Binder design against ribosomal protein uL24

The target, bacterial large ribosomal subunit protein uL24: MEKIKKNDLVKVLSGKDRGKSGRVLKVLPKDNLVVVEGLNIRKRHRRPKRQGEKGQVVQVPSPIHISNAMLICPSCSKPQRTKSVLDDKGHRTRVCRKCGAKIP

The starting design, a 75-residue minibinder: GEEEDEELYLEFLHRVFERFGPLSARELERLQDVADLLIKRLGSVEEFARRMRRRLERGEARNFEEFMRLMRRML

In silico complex, binder last:
Amino acid sequence: MEKIKKNDLVKVLSGKDRGKSGRVLKVLPKDNLVVVEGLNIRKRHRRPKRQGEKGQVVQVPSPIHISNAMLICPSCSKPQRTKSVLDDKGHRTRVCRKCGAKIP
Amino acid sequence: GEEEDEELYLEFLHRVFERFGPLSARELERLQDVADLLIKRLGSVEEFARRMRRRLERGEARNFEEFMRLMRRML
């Protein structure tokens, strides 16, 4: 059961990006990692596309540990804990513990 | 492309976690710092991932700290 999913808005709780937020681009659940847009930006070198061209340096969001991120409830617009409940079709869905809104 | 580089980099991280278990946030940052330097020296994520995969498959490091020393020696 994963608390954070792709496209969630999350707030970073610790480290150099503490207090910043962004949208989740990718989750690596087996590794407890998430990649969040705009956070943990690192420079990556890319080889030249053509012979004779210089290489490129791009900035990419790099993984952070999932324990450092907290979901921002779209209804409350604040970081909130969630719980997993069964919907009327028997599928698990997340709900905000504060306001009870469904978080798909 | 950029998506292929991301996939290779994330696969590298997964292989490290698979071999040495989950890393703390500090260990992850240290690993990524050294990886950044190696990617810069080697010129691409693709070459970095290829070399790291071979070293992990060979099992030359018994634990994460030994693996970090191997990576640093490649700088």

The site combines a hydrophobic patch (target Leu28, Leu33, Pro63 and Ile64), bordered by Asp31 and His65, with a basic stretch from Arg42 to Arg47. The binder's first helix lies across the patch, and its second presents Asp33 and Asp36 to target Arg42. All structures and outcomes here come from computation, not experiment.

1. What does L23M/L42F do, changing a loop and the second helix?
Prediction: It scores far above the start and becomes the working design. Binder Leu23 only grazes target His65, whereas Met23 makes a backbone hydrogen bond to it. Binder Phe42 brushes target Arg47, where leucine has no lasting contact. This candidate alone cannot divide the credit.

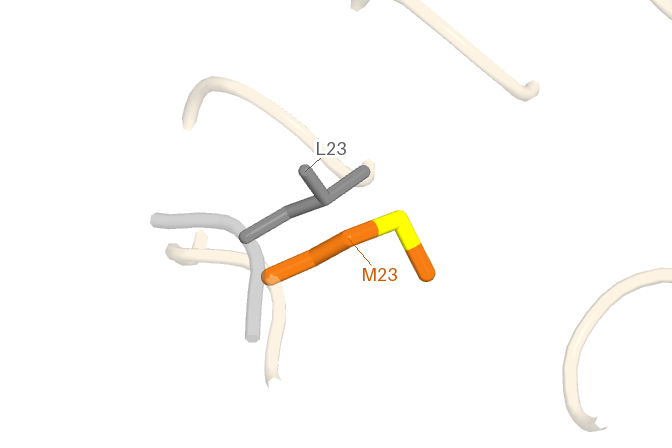
L23M, with the old side chain gray and the new one orange; target residues, blue in close-ups, are too distant to appear here. The close-ups each come from a single predicted structure, whose polar contacts are dashed; the text goes by what most predictions agree on, which may be fewer bonds.

2. How does L13P fare in the first helix?
Prediction: It is expected to be a much weaker binder than the working design. Binder Leu13 rests against target Leu33 and Pro63, which proline scarcely reaches, and binder Leu10 also loses target Leu28. Proline lacks the amide hydrogen a helix uses, so it probably disturbs the backbone while uncovering the patch.

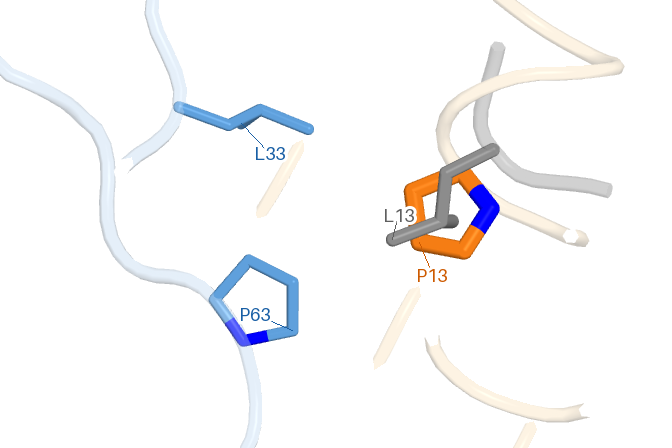
L13P beside target Leu33 and Pro63.

3. What about Y9E/H14Y, both in the first helix?
Prediction: By the score, it is far inferior. In the working design, Tyr9 lies against target Arg44 and His14 hydrogen-bonds to target Asp31. The candidate cannot be placed reliably, so its contacts are unknown, and either change could be responsible.

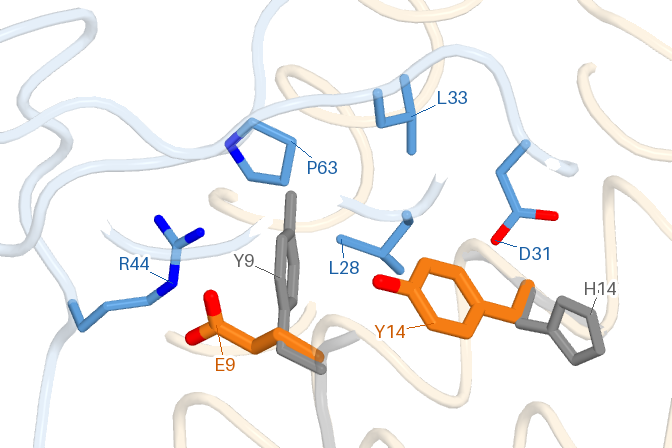
Y9E/H14Y laid onto the working design's pose, with target Leu28, Asp31, Leu33, Arg44 and Pro63.

4. Where does D33S/G43A land, changing the second helix and the following loop?
Prediction: It scores about level, and the working design stays. Binder Ser33 gives up aspartate's salt bridge to target Arg42, but binder Glu29 forms one instead. Binder Ala43 turns glycine's light touch on target Arg47 into packing and a hydrogen bond between backbones. Gains and losses may cancel.

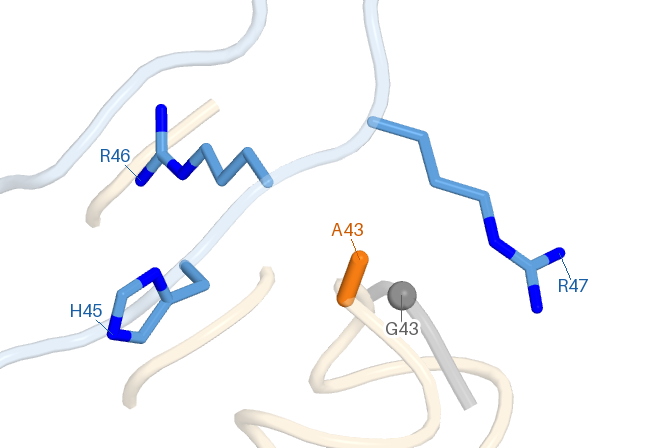
G43A near target His45, Arg46 and Arg47.

5. What follows from D5E in the first helix?
Prediction: The score is essentially unchanged, so the change is not kept. Binder Glu5 forms a salt bridge with target Arg46, which the shorter aspartate only skims. Exposed salt bridges often add little because water competes for both charges, and that may apply here.

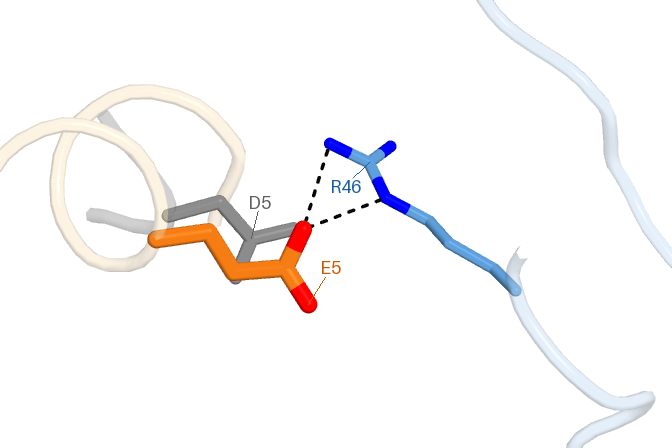
D5E with target Arg46.

6. How does E2F/A25Y compare, altering the first and second helices?
Prediction: It scores far below the working design. Binder Phe2 settles on target Val60, replacing glutamate's faint contacts with Arg46 and Val58. Binder Ala25 fits against target His65, whereas Tyr25 merely brushes it, along with target Ser14 and Gly15. Tyrosine may be too large there, though neither change is tested alone.

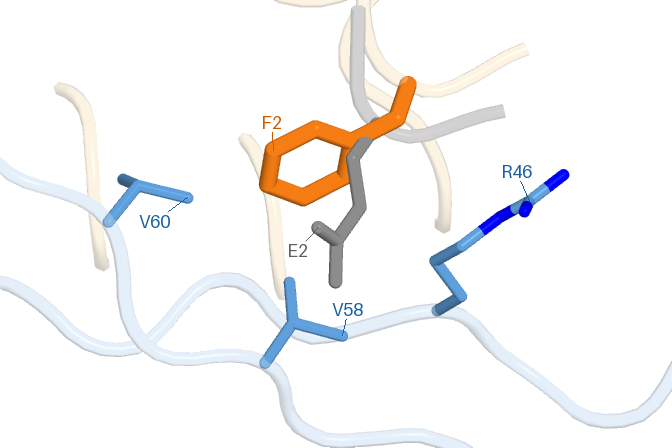
E2F with target Arg46, Val58 and Val60.

7. What happens with D33M in the second helix?
Prediction: Much weaker binding is expected. Methionine cannot replace binder Asp33's salt bridge to target Arg42, and binder Leu10 loses target Lys26. Candidate 4 loses the same bridge without a net penalty, perhaps because it gains contacts through binder Glu29 and Ala43. No such compensation appears here.

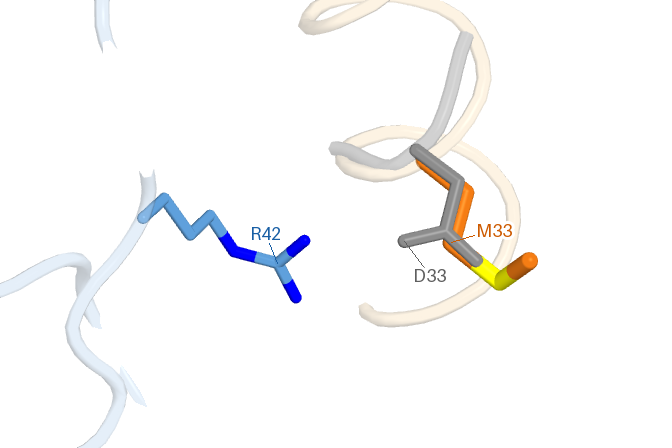
D33M with target Arg42.

8. What does M23Q/Q32Y do to the loop and second helix?
Prediction: The candidate is far inferior by the score, and its placement is uncertain. In the working design, Met23 bonds to target His65, while Gln32 lies against target Arg42 and hydrogen-bonds to the backbone of target Pro63. A bulky ring may not fit where that amide does, but the two effects cannot be separated.

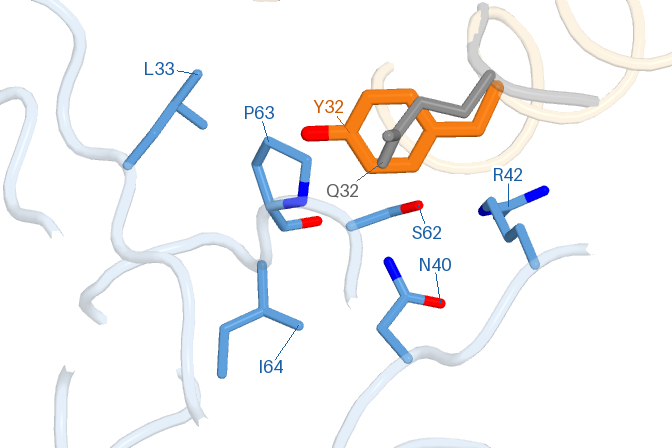
Q32Y laid onto the working design's pose, among target residues including Arg42, Pro63 and Ile64.

9. And E6M/K40D, in the first and second helices?
Prediction: It roughly ties with the working design, which stays. Binder Met6 packs against target Lys26 in place of glutamate's salt bridge. Binder Asp40 keeps little of lysine's contact with target His45. Both changes could be neutral, or they could offset each other.

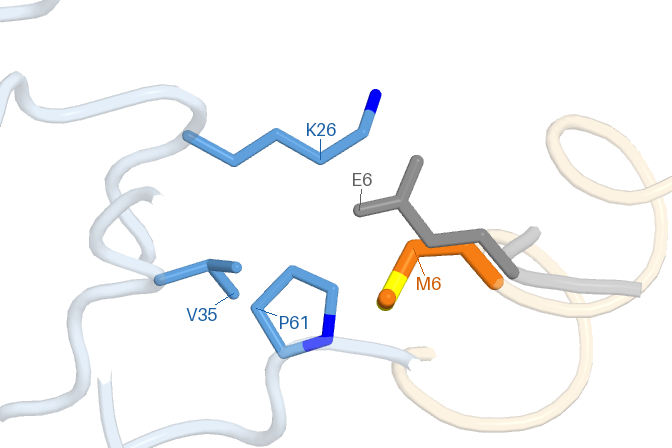
E6M near target Lys26, Val35 and Pro61.

10. How does Q32M/D36E fare in the second helix?
Prediction: It scores far below the working design, with no dependable model of the complex. Methionine lacks the amide with which binder Gln32 can bond to the target backbone. Glutamate keeps binder Asp36's charge but may misplace it relative to target Arg42 and Arg44. Both explanations remain conjecture.

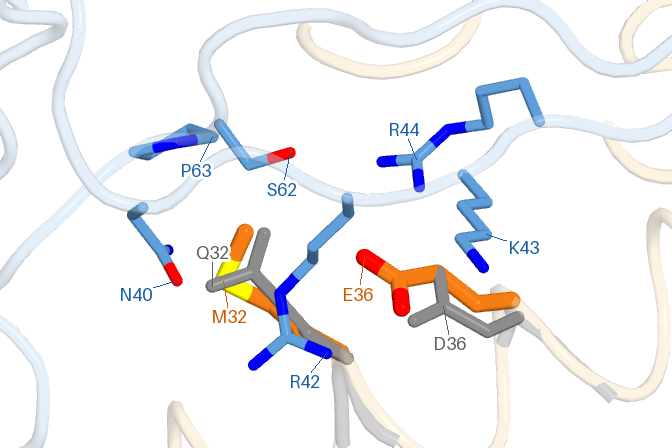
Q32M/D36E laid onto the working design's pose, near target residues including Arg42, Arg44 and Pro63.

11. What about E29R/D36I, also in the second helix?
Prediction: This is expected to be a far weaker binder. Binder Ile36 contacts target Ile41 and Arg42 but forfeits aspartate's salt bridges to Arg42 and Arg44. Binder Arg29 grazes target Gly15 instead of Arg42, and the whole binder shifts. Removing acids beside a basic stretch plausibly spoils the charge match.

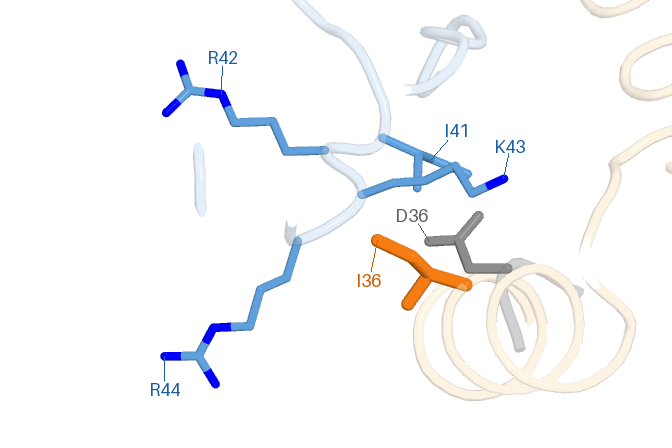
D36I with target Ile41, Arg42, Lys43 and Arg44.

12. What does E6M do alone?
Prediction: It is superior by the score and becomes the working design. Binder Met6 again trades the salt bridge for packing on target Lys26, whose long hydrocarbon stem may suit methionine. Binder Asp5, Tyr9 and Arg41 also gain contacts with target Arg46, Pro63 and Arg47, respectively. This suggests that K40D cancels the benefit in candidate 9.

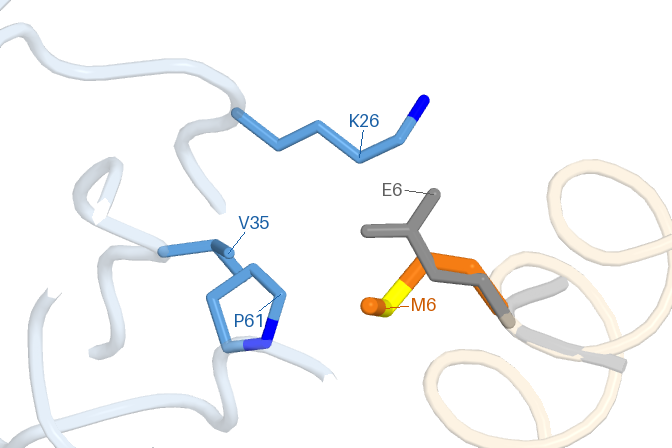
E6M beside target Lys26, Val35 and Pro61.

13. Where does H14R, in the first helix, land?
Prediction: Its score falls far below the working design's. Binder His14 both packs against and hydrogen-bonds to target Asp31, while arginine hardly meets it. Fit seems to matter more here than opposite charge.

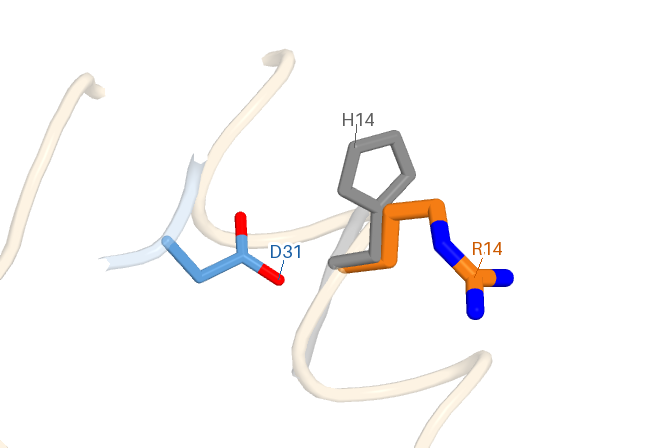
H14R with target Asp31.

14. How does L10Y, one turn earlier, compare?
Prediction: It is inferior by the score. Binder Tyr10 keeps leucine's partners, target Lys26, Leu28, Val35 and Pro63, but binder Met6 and Tyr9 lose their packing on target Lys26 and Pro63. The larger ring may displace its neighbours.

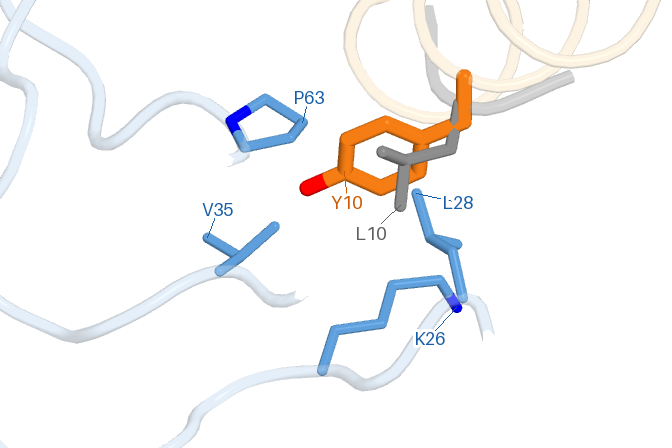
L10Y among target Lys26, Leu28, Val35 and Pro63.

15. What follows from E3N, near the binder's amino terminus?
Prediction: The score stays about the same, and the change is not adopted. Neither side chain holds a lasting contact with the target. Binder Met6 loses its packing on target Lys26, so that contact alone may not explain the benefit of E6M.

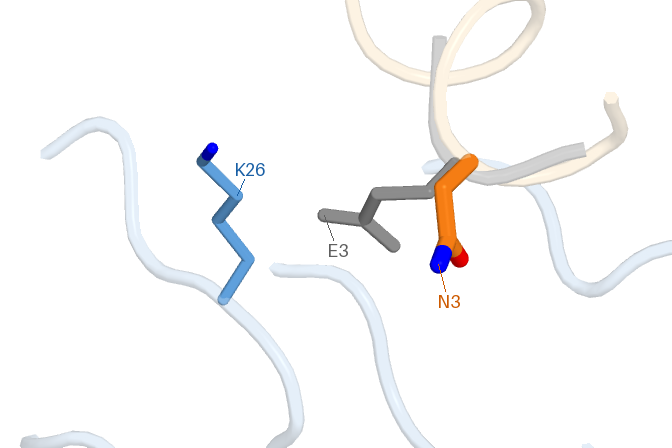
E3N with target Lys26.

16. What does M23L do in the loop?
Prediction: It scores far below the working design. Binder Leu23 loses the backbone hydrogen bond to target His65, and binder Met6, Tyr9 and Phe17 lose packing on target Lys26, Pro63 and Lys30. Because binder Phe42 remains, this isolates the value of Met23. Leucine has the same backbone atoms, so methionine probably acts indirectly, by shaping the loop.

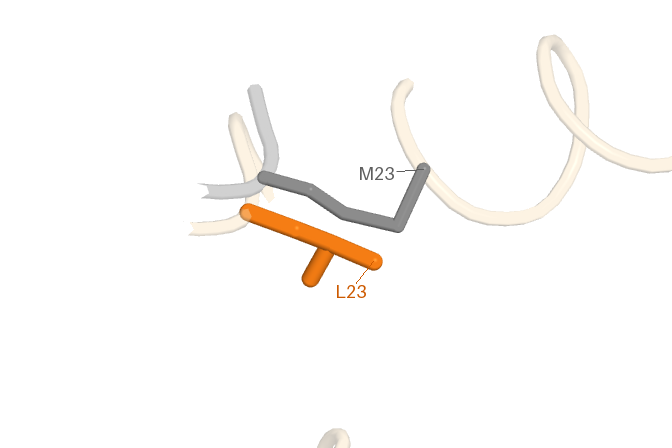
M23L, with no target residue near enough to be drawn.

The best design overall carries E6M/L23M/L42F and scores far above the start: GEEEDMELYLEFLHRVFERFGPMSARELERLQDVADLLIKRFGSVEEFARRMRRRLERGEARNFEEFMRLMRRML

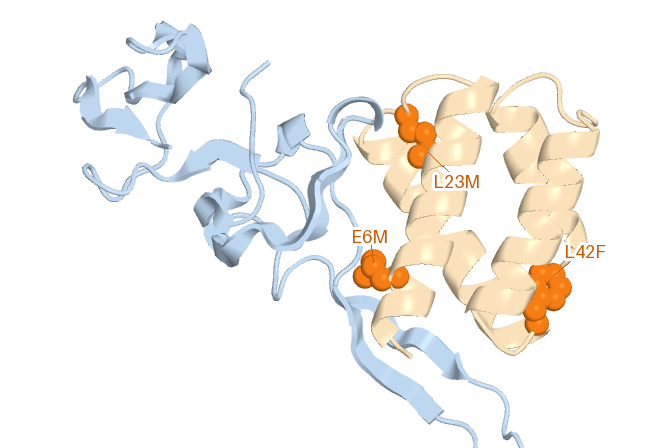
The final complex, with the target pale blue, the binder pale orange and the side chains changed by E6M/L23M/L42F as orange spheres.

What does this target want from a binder? At the hydrophobic patch, the predictions favor leucines at binder positions 10 and 13, with methionine at 6 beside target Lys26. At its edges, they favor binder His14 against target Asp31 and binder Met23 near target His65. Facing target Arg42, they favor aspartate at binder position 33 and, on the evidence of paired changes only, aspartate at 36 and glutamine at 32. Binder positions 3 and 5 tolerate the changes tried, and Phe42's own contribution is unknown.

The predictions disfavor proline at binder position 13, tyrosine at 10, arginine at 14 and leucine at 23, as well as removing acids opposite the basic stretch without compensating contacts.